# A minibinder against phosphoribosylanthranilate isomerase, mutation by mutation

An aspartate on a surface loop marks this site on N-(5'-phosphoribosyl)anthranilate isomerase from Bacillaceae. Around it lie more acidic side chains and accessible stretches of backbone, and further along are a small hydrophobic patch and a loop with consecutive prolines.

Target sequence: MSRTSRTKIKFCGNKSLQDYEASVKSGADFIGFVFAESKRQVQPEEVAKWVAYLPPGKKRLVGIFVNQRIEEILQAVQTVPLDIVQCHGDENLSFIKELKSKSDVDVWKVIHHDDETSVKKLELFTGVIDGFVIDKKVGNQFGGTGTSFNWTHIPLYDRVATQYDLPYLIAGGINVETLPELFPYSPQGIDLSSGIEENFTKSKDKINQIERMVREHDKRTNTR

Starting minibinder, 64 residues: NPEFRRTPQGYVQDFLDIARPADLGDDRQRRAMMRAYRRARFFFERLGPGDYAAFERLAALYLR

Co-folded model of the target and the binder:
């Protein structure tokens, strides 16, 4: 019996109780909320109401922040019982060290992939972060564009992740149409936002289809 | 689906299951315990006084 891998799933950008409910009732491992300025931005107090109404069980709650003050992040962590803070901006090593010294959260750093040298940015953080997310760099934007980076570069990150025993997720442009192109690289996990939406709302049908595709991939990989 | 219905005692038991690795010397394990406690407290602060008191009594037995 094979037990070698189970691809982790994150559903991010939950911006309503309806979105949250779809994610919490899914097979996701992580549920994400954007507290930074964006079209998917929510307030911690709103999310707290959703979480209190429908507890997440074993799922991990992830808060996404972009270059925000540590005091603001800590207040959000206390308002919503976040397990993970995802630093999606230009947060440096000393920022992450300070955040970890003042809280119990795991910290993920987003690496904005531009080319094969982008993996060097990850290496700056390997001593202090608890995981990372790879997303496409698009000009000066911080994620959320719905486009993919060159996935042939995933092995560069996977080697560093293995060396430092770091979990990671692949983000950007993942949906039912693109996911088969990602599978050959067998990423540890995937992060979806717009790719599971219909009319800007999380779609139960797309969520179910993504989960089925991922679990079929897991079965094929584990029996090879 | 009733799988997501949680009781104060259920949250305390989840906390204790995490804390049972006897030595809380591992920083990662200690942080995970503190997160579980913070999550349990979030829910208990939103329950009625009877439920909260039960949680506090059980937590006191295991956090001392």
């Amino acid at each position: 019996m094979s037990r070698t891998s189970r691809t982790k799933i994150k559903f991010c950008g939950n911006k309503s109780l309806q979105d949250y409910e779809a994610s919490v009732k899914s097979g996701a491992d992580f549920i994400g909320f954007v507290f930074a300025e964006s079209k998917r931005q929510v307030q911690p107090e709103e999310v707290a109401k959703w979480v209190a109404y429908l507890p997440p069980g074993k799922k991990r709650l992830v808060g996404i922040f972009v270059n925000q003050r540590i005091e603001e992040i800590l207040q959000a962590v206390q308002t919503v019982p976040l397990d993970i803070v995802q630093c999606h901006g230009d947060e440096n090593l000393s920022f992450i060290k300070e955040l970890k010294s003042k809280s119990d959260v795991d910290v993920w750093k987003v690496i904005h992939h531009d080319d094969e040298t982008s993996v060097k940015k990850l290496e700056l953080f390997t001593g202090v972060i608890d995981g990372f997310v790879i997303d496409k760099k698009v000009g000066n934007q911080f994620g959320g564009t719905g486009t993919s980076f060159n996935w042939t570069h995933i092995p560069l990150y996977d080697r560093v992740a293995t060396q430092y025993d770091l979990p990671y997720l692949i983000a950007g442009g993942i949906n039912v149409e693109t996911l088969p192109e990602l599978f050959p690289y067998s990423p540890q996990g995937i992060d979806l936002s717009s790719g599971i939406e219909e009319n800007f709302t999380k779609s139960k049908d797309k969520i179910n289809q993504i989960e089925r595709m991922v679990r079929e991939h897991d079965k094929r990989t584990n029996t090879r | 689906n009733p799988e997501f219905r949680r009781t104060p005692q259920g949250y305390v038991q989840d906390f204790l299951d995490i804390a049972r690795p006897a030595d809380l010397g591992d920083d990662r394990q200690r942080r995970a315990m503190m997160r579980a406690y913070r999550r349990a407290r979030f829910f208990f602060e939103r329950l009625g006084p009877g439920d909260y008191a039960a949680f506090e009594r059980l937590a006191a037995l295991y956090l001392r």

That aspartate is the target's Asp104, and the binder's second helix meets it with Met34, Arg35 and Arg38. The same helix directs Arg39 toward the target's Asp83 and lays Phe42 and Phe43 over the patch around Val51. The binder's first helix reaches the target's proline loop at Pro55.

All structures and binding effects described here are computed, and none comes from an experiment.

## Arginine 35 to lysine and arginine 46 to glutamate

With the starting design as the baseline, this variant changes two arginines on the binder's second helix. Arg35 forms a salt bridge with the target's Asp106, hydrogen-bonds to the backbone of Asp104 and rests against Asp83 and Asp104, although it also lies near the target's positive Arg60. Arg46 only grazes the target's Ala52.

The pair is strongly disfavored by the calculation and is dropped. No reliable binding mode emerges, so there are no new contacts to inspect. Lysine keeps the charge but may not reproduce the hydrogen bonding of arginine's broad guanidinium group, and the added glutamate could also contribute.

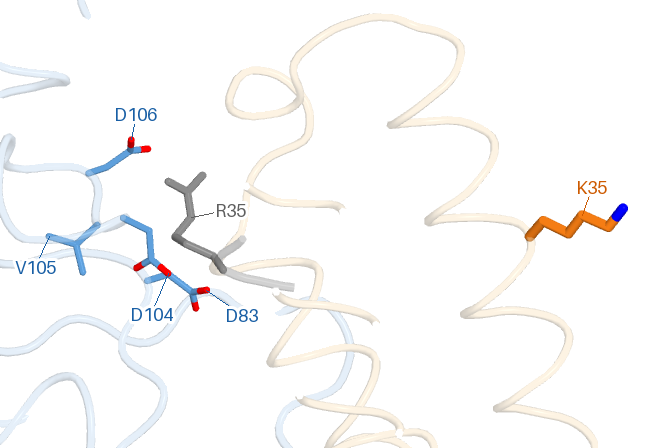
Arginine 35 to lysine, laid onto the earlier pose, with the old side chain in gray, the new one in orange and the target's Asp83, Asp104, Val105 and Asp106 in blue. Only one of the repeated predictions is pictured each time, with dashes for its possible hydrogen bonds; the text counts only contacts that most of the models share.

## Phenylalanine 43 to tryptophan and arginine 46 to serine

The binder's Phe43 lies across the target's Val51, Ala52, Pro55 and Pro56. Here it becomes a larger aromatic, while the peripheral Arg46 shrinks to serine.

Predicted affinity is far lower, and the baseline stands. The binder cannot be placed with confidence. Tryptophan may be too bulky for this patch, but both variants so far also remove Arg46, which could matter more than its glancing contact suggests.

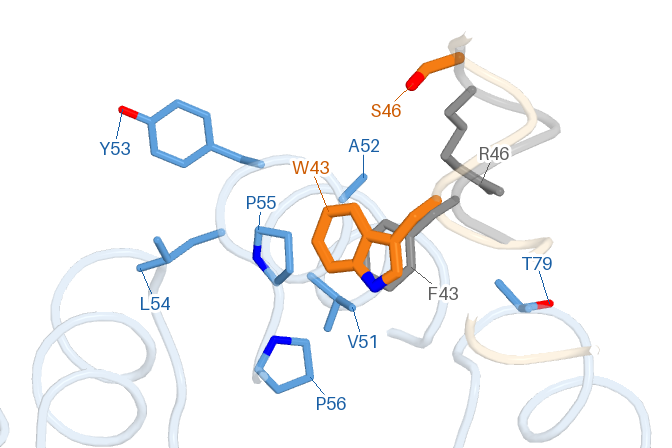
Phenylalanine 43 to tryptophan and arginine 46 to serine, superimposed on the earlier pose beside the target's Val51, Ala52, Pro55 and Pro56.

## Arginine 38 to tyrosine and arginine 39 to lysine

These binder arginines each combine a salt bridge with hydrogen bonds to the target's main chain. Arg38 engages Asp104 and the backbone of Val77 and Leu82, while Arg39 engages Asp83 and the backbone of Gly57 and Lys59.

Replacing them brings a large predicted loss, so both stay. The model settles on no trustworthy complex. Tyrosine has no positive charge and lysine bridges multiple acceptors less readily, so the polar network probably comes apart, though the two effects cannot be separated.

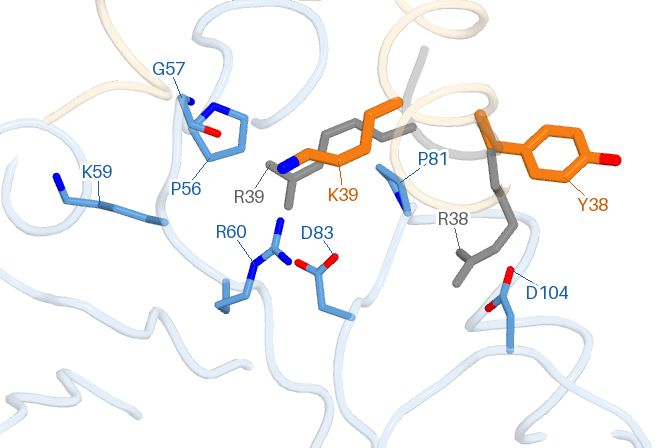
Arginine 38 to tyrosine and arginine 39 to lysine, overlaid on the earlier pose with the target's Gly57, Lys59, Asp83 and Asp104.

## Phenylalanine 44 to isoleucine

Phe44 follows the two interface phenylalanines on the binder's second helix, but has no lasting contact with the target.

Isoleucine here is expected to enhance affinity, and this variant becomes the baseline. The new side chain does not engage the target either, so contacts do not explain the gain. One possibility is a change in how the binder's own helices fit together.

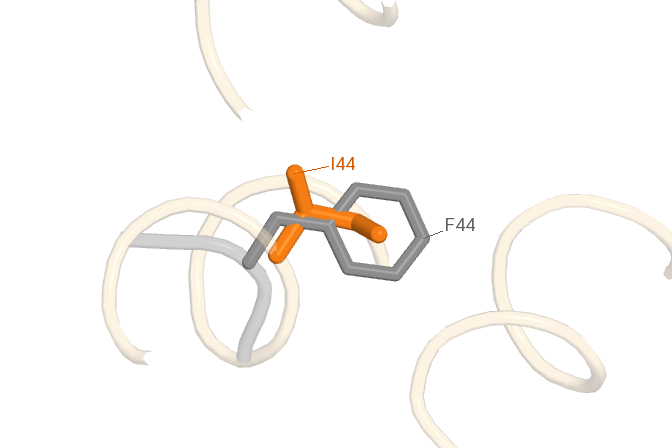
Phenylalanine 44 to isoleucine, with no target residue near enough to draw.

## Arginine 6 to valine, tyrosine 52 to leucine and leucine 63 to isoleucine

In this baseline, the binder's Arg6 hydrogen-bonds to the backbone of the target's Pro55 and leans on Gly57, close to the positive Lys59. Tyr52 and Leu63, on the binder's third helix, have no regular target partner.

The modelled interface improves, and all three mutations are carried forward. Val6 sits against the target's Pro55, while Leu52 and Ile63 remain outside the interface. The binder's Arg46 now rests on Ala52, and its Arg5 no longer crowds the target's Lys58. Less repulsion along this lysine-bearing loop is a plausible contribution, but no single mutation can be credited.

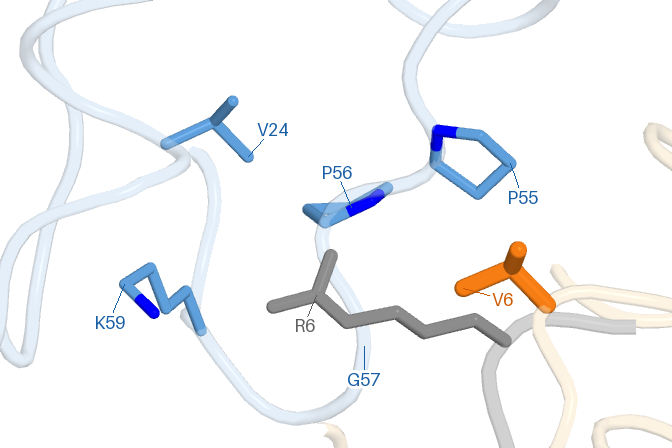
Arginine 6 to valine beside the target's Pro55, Pro56, Gly57 and Lys59.

## Glutamate 3 to methionine and arginine 35 to leucine

Glu3, on the binder's first helix, makes no persistent target contact. Arg35 still holds the target's Asp106 and the backbone of Asp104.

This combination is expected to reduce affinity and is not kept. Met3 finds no partner, and Leu35 touches the target's Asp104 and Val105 without making polar bonds. The binder's Arg30 gains a salt bridge to Asp104, but Arg38 loses its own, and Arg46 leaves Ala52. The likeliest cause is a hydrocarbon where the acidic surface suits a charged donor, although the mutation at position 3 may play a part.

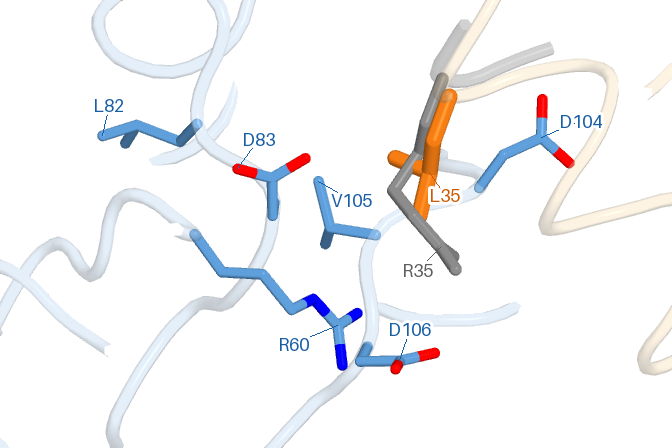
Arginine 35 to leucine among the target's Asp83, Asp104, Val105 and Asp106.

## Leucine 24 to proline

Leu24 occupies a binder loop and does not consistently touch the target.

Predicted affinity is about the same with proline, so the baseline keeps leucine. Pro24 is equally uninvolved, and the loop appears to tolerate its more restricted backbone.

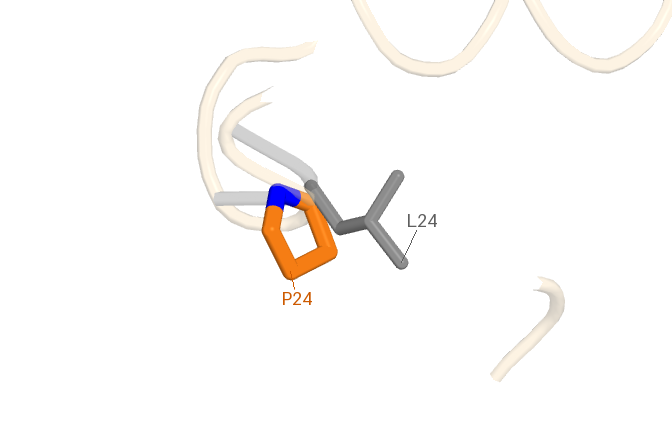
Leucine 24 to proline, with no target residue within drawing range.

## Valine 6 to tyrosine and isoleucine 44 to valine

The binder's Val6 touches only the target's Pro55, and Ile44 remains outside the interface. This variant enlarges the former and trims the latter.

The result is a predicted gain, and both mutations enter the baseline. Tyr6 spreads along the target's Pro55, Pro56 and Gly57, while Val44 makes no stable contact. Aromatic rings often stack well on proline, which could account for the gain. However, position 44 has already shifted the prediction without touching the target, so valine may matter too.

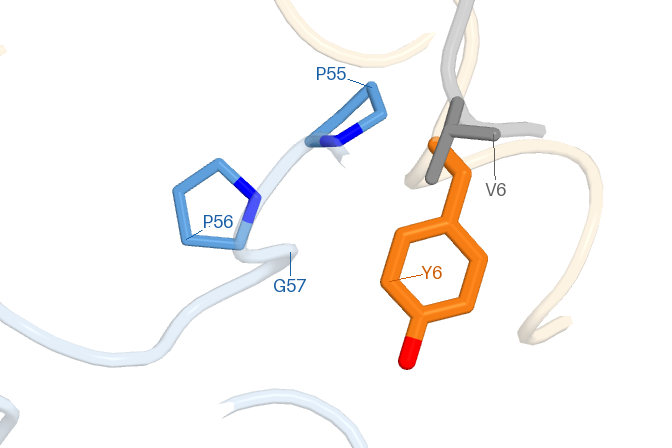
Valine 6 to tyrosine with the target's Pro55, Pro56 and Gly57.

## Tyrosine 6 to arginine

The binder's Tyr6, lying along the target's proline loop, now reverts to the starting residue.

The calculation has no clear preference, and tyrosine stays. Arg6 recovers its hydrogen bond to the Pro55 backbone and touches Gly57, again near the target's Lys59. That bond may roughly offset the repulsion and the lost ring packing.

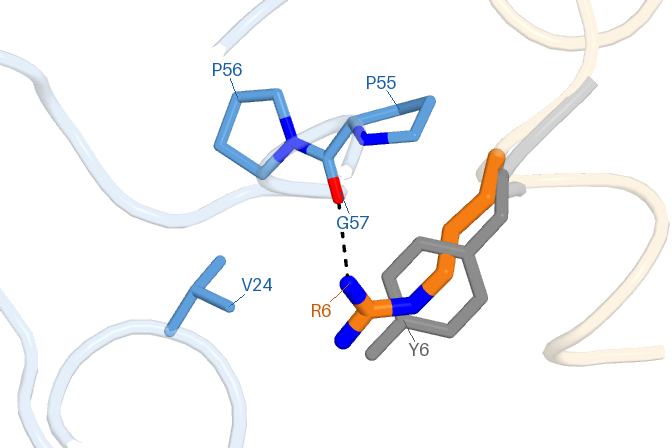
Tyrosine 6 to arginine near the target's Val24, Pro55, Pro56 and Gly57.

## Aspartate 26 to asparagine

This mutation removes a negative charge from a binder loop position with no steady partner on the target.

There is essentially no predicted gain or loss, and the baseline is retained. Asn26 makes no contact of its own. The binder's Tyr6 slips off the target's Pro56, which suggests that this particular contact is worth little.

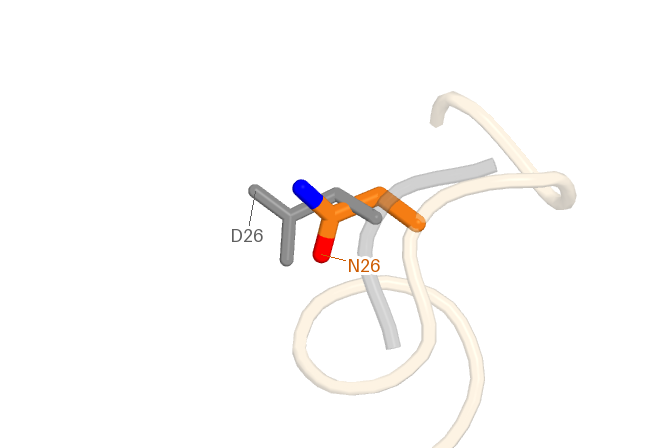
Aspartate 26 to asparagine, with no target residue close enough to show.

## Proline 2 to glutamate

Pro2 sits at the beginning of the binder's first helix, without a sustained target contact.

Expected affinity hardly moves, so the mutation is left behind. Glu2 also stays out of the interface, consistent with a tolerant helix end.

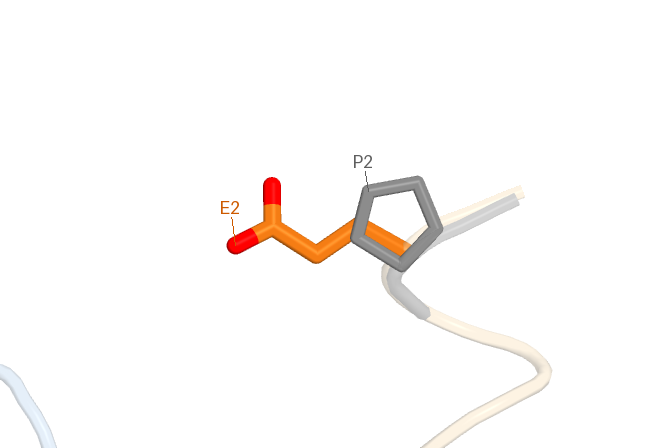
Proline 2 to glutamate, with no target residue near enough to appear.

## Proline 2 to glutamate and tyrosine 6 to arginine

Two mutations already seen separately are now combined. The binder's Pro2 has no target partner, while Tyr6 covers the target's Pro55, Pro56 and Gly57.

Together they leave predicted affinity roughly level, and neither is adopted. Glu2 remains free, and Arg6 again bonds to the Pro55 backbone and meets Gly57 near Lys59. Nothing suggests that the two cooperate.

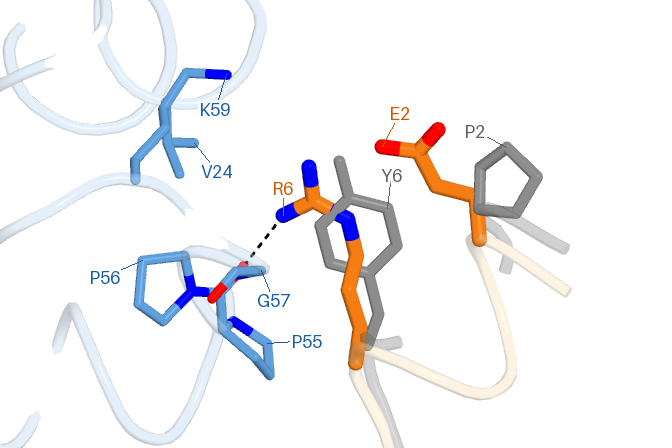
Tyrosine 6 to arginine and proline 2 to glutamate, with the target's Pro55, Pro56, Gly57 and Lys59.

## Arginine 5 to aspartate

In the current baseline, the binder's Arg5 lies against the target's Lys58, bringing like charges together.

Reversing the charge is about neutral in the calculation, and Arg5 remains. Asp5 forms no salt bridge with the lysine, nor any other lasting contact. Repulsion and packing disappear together and may cancel, or both may simply be weak.

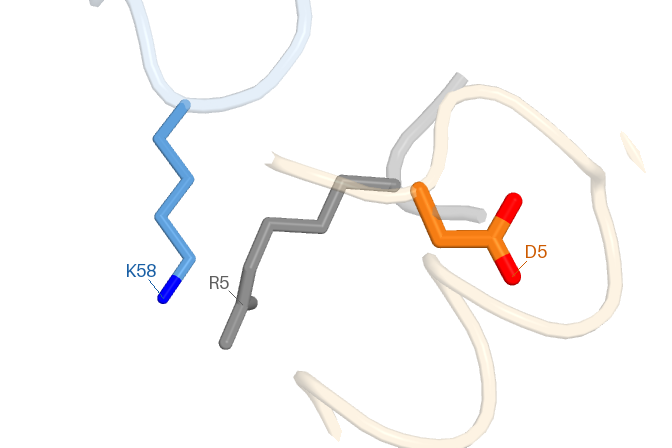
Arginine 5 to aspartate beside the target's Lys58.

## Tyrosine 6 to arginine and proline 8 to alanine

The binder's Tyr6, on the target's proline loop, again becomes arginine. This time Pro8, a first-helix residue with no regular target contact, changes with it.

The calculation favors this variant, which becomes the baseline. Neither Arg6 nor Ala8 holds a steady contact, but the binder's Thr7 now settles against the target's Pro55. Since arginine alone makes little difference on the same baseline, the gain points to Ala8, by itself or together with Arg6. Alanine restores a backbone amide hydrogen and relaxes proline's constraint, which may let the first helix sit differently on the loop.

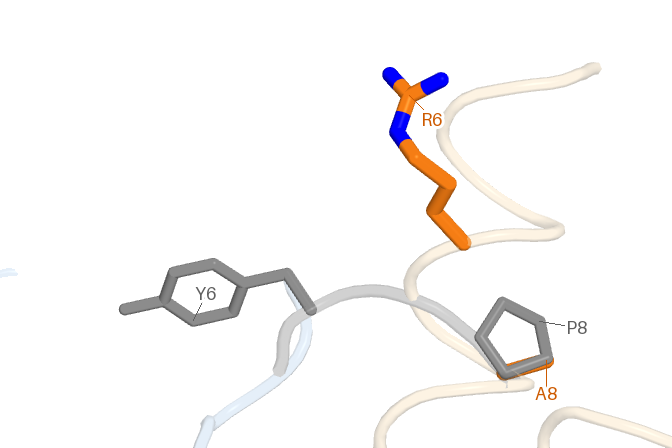
Tyrosine 6 to arginine and proline 8 to alanine, with the old binder laid onto the new pose and no target residue close enough to draw.

## Tyrosine 11 to phenylalanine, arginine 38 to proline and phenylalanine 42 to isoleucine

The binder's Tyr11 rests on the target's Pro55 and Gly57 and hydrogen-bonds to the Gly57 backbone. Arg38 links Asp104 with the backbone of Val77 and Leu82, and Phe42 covers Ala48, Val51, Ala52 and Pro81.

The modelled interface deteriorates sharply, and the baseline is unchanged. No dependable bound arrangement remains. Phenylalanine lacks the tyrosine hydroxyl, proline removes a charge and may distort the second helix, and isoleucine offers less surface than an aromatic ring. Any or all of these could be responsible.

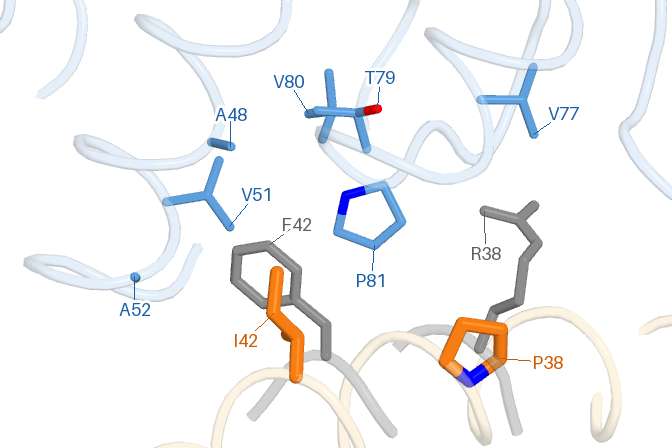
Phenylalanine 42 to isoleucine and arginine 38 to proline, with the target's Ala48, Val51, Ala52, Val77 and Pro81.

## The final design and what the target asks of a binder

The best design overall is the baseline established by tyrosine 6 to arginine with proline 8 to alanine. It differs from the start by Ala8, Val44, Leu52 and Ile63, and its predicted affinity is far higher.

Final sequence: NPEFRRTAQGYVQDFLDIARPADLGDDRQRRAMMRAYRRARFFVERLGPGDLAAFERLAALYIR

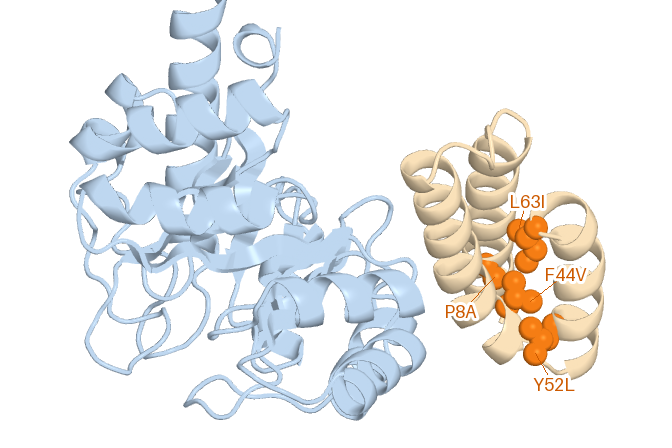
The whole final complex, with the target in pale blue, the binder in pale orange and the side chains that differ from the start as orange spheres.

The final interface is modelled with confidence, and the binder's second helix carries most of it. Facing the target's aspartates, the predictions favor arginines, which can pair with a carboxylate while also bonding to backbone. The binder's Arg35 pairs with Asp106, Arg38 with Asp104, Arg39 with Asp83, and Arg31 with Asp106 and Asp130, while Met34 adds packing against Asp104.

Over the target's hydrophobic patch around Val51, the favored designs keep phenylalanine at binder positions 42 and 43. Along the proline loop, the binder's Thr7 and Tyr11 rest on Pro55, Tyr11 bonds to the Gly57 backbone, and Asp14 pairs with Lys58. Binder position 6 accepts quite different side chains.

The predictions argue against variants that replace the arginines at 35, 38 and 39, resize the interface phenylalanines or put proline in the second helix, though each of these changes is seen only alongside others. They favor keeping that face intact, with alanine at position 8 and a smaller aliphatic residue in place of phenylalanine at 44. None of the four retained mutations steadily touches the target, which suggests that predicted affinity also depends on how the binder supports and presents its contact residues.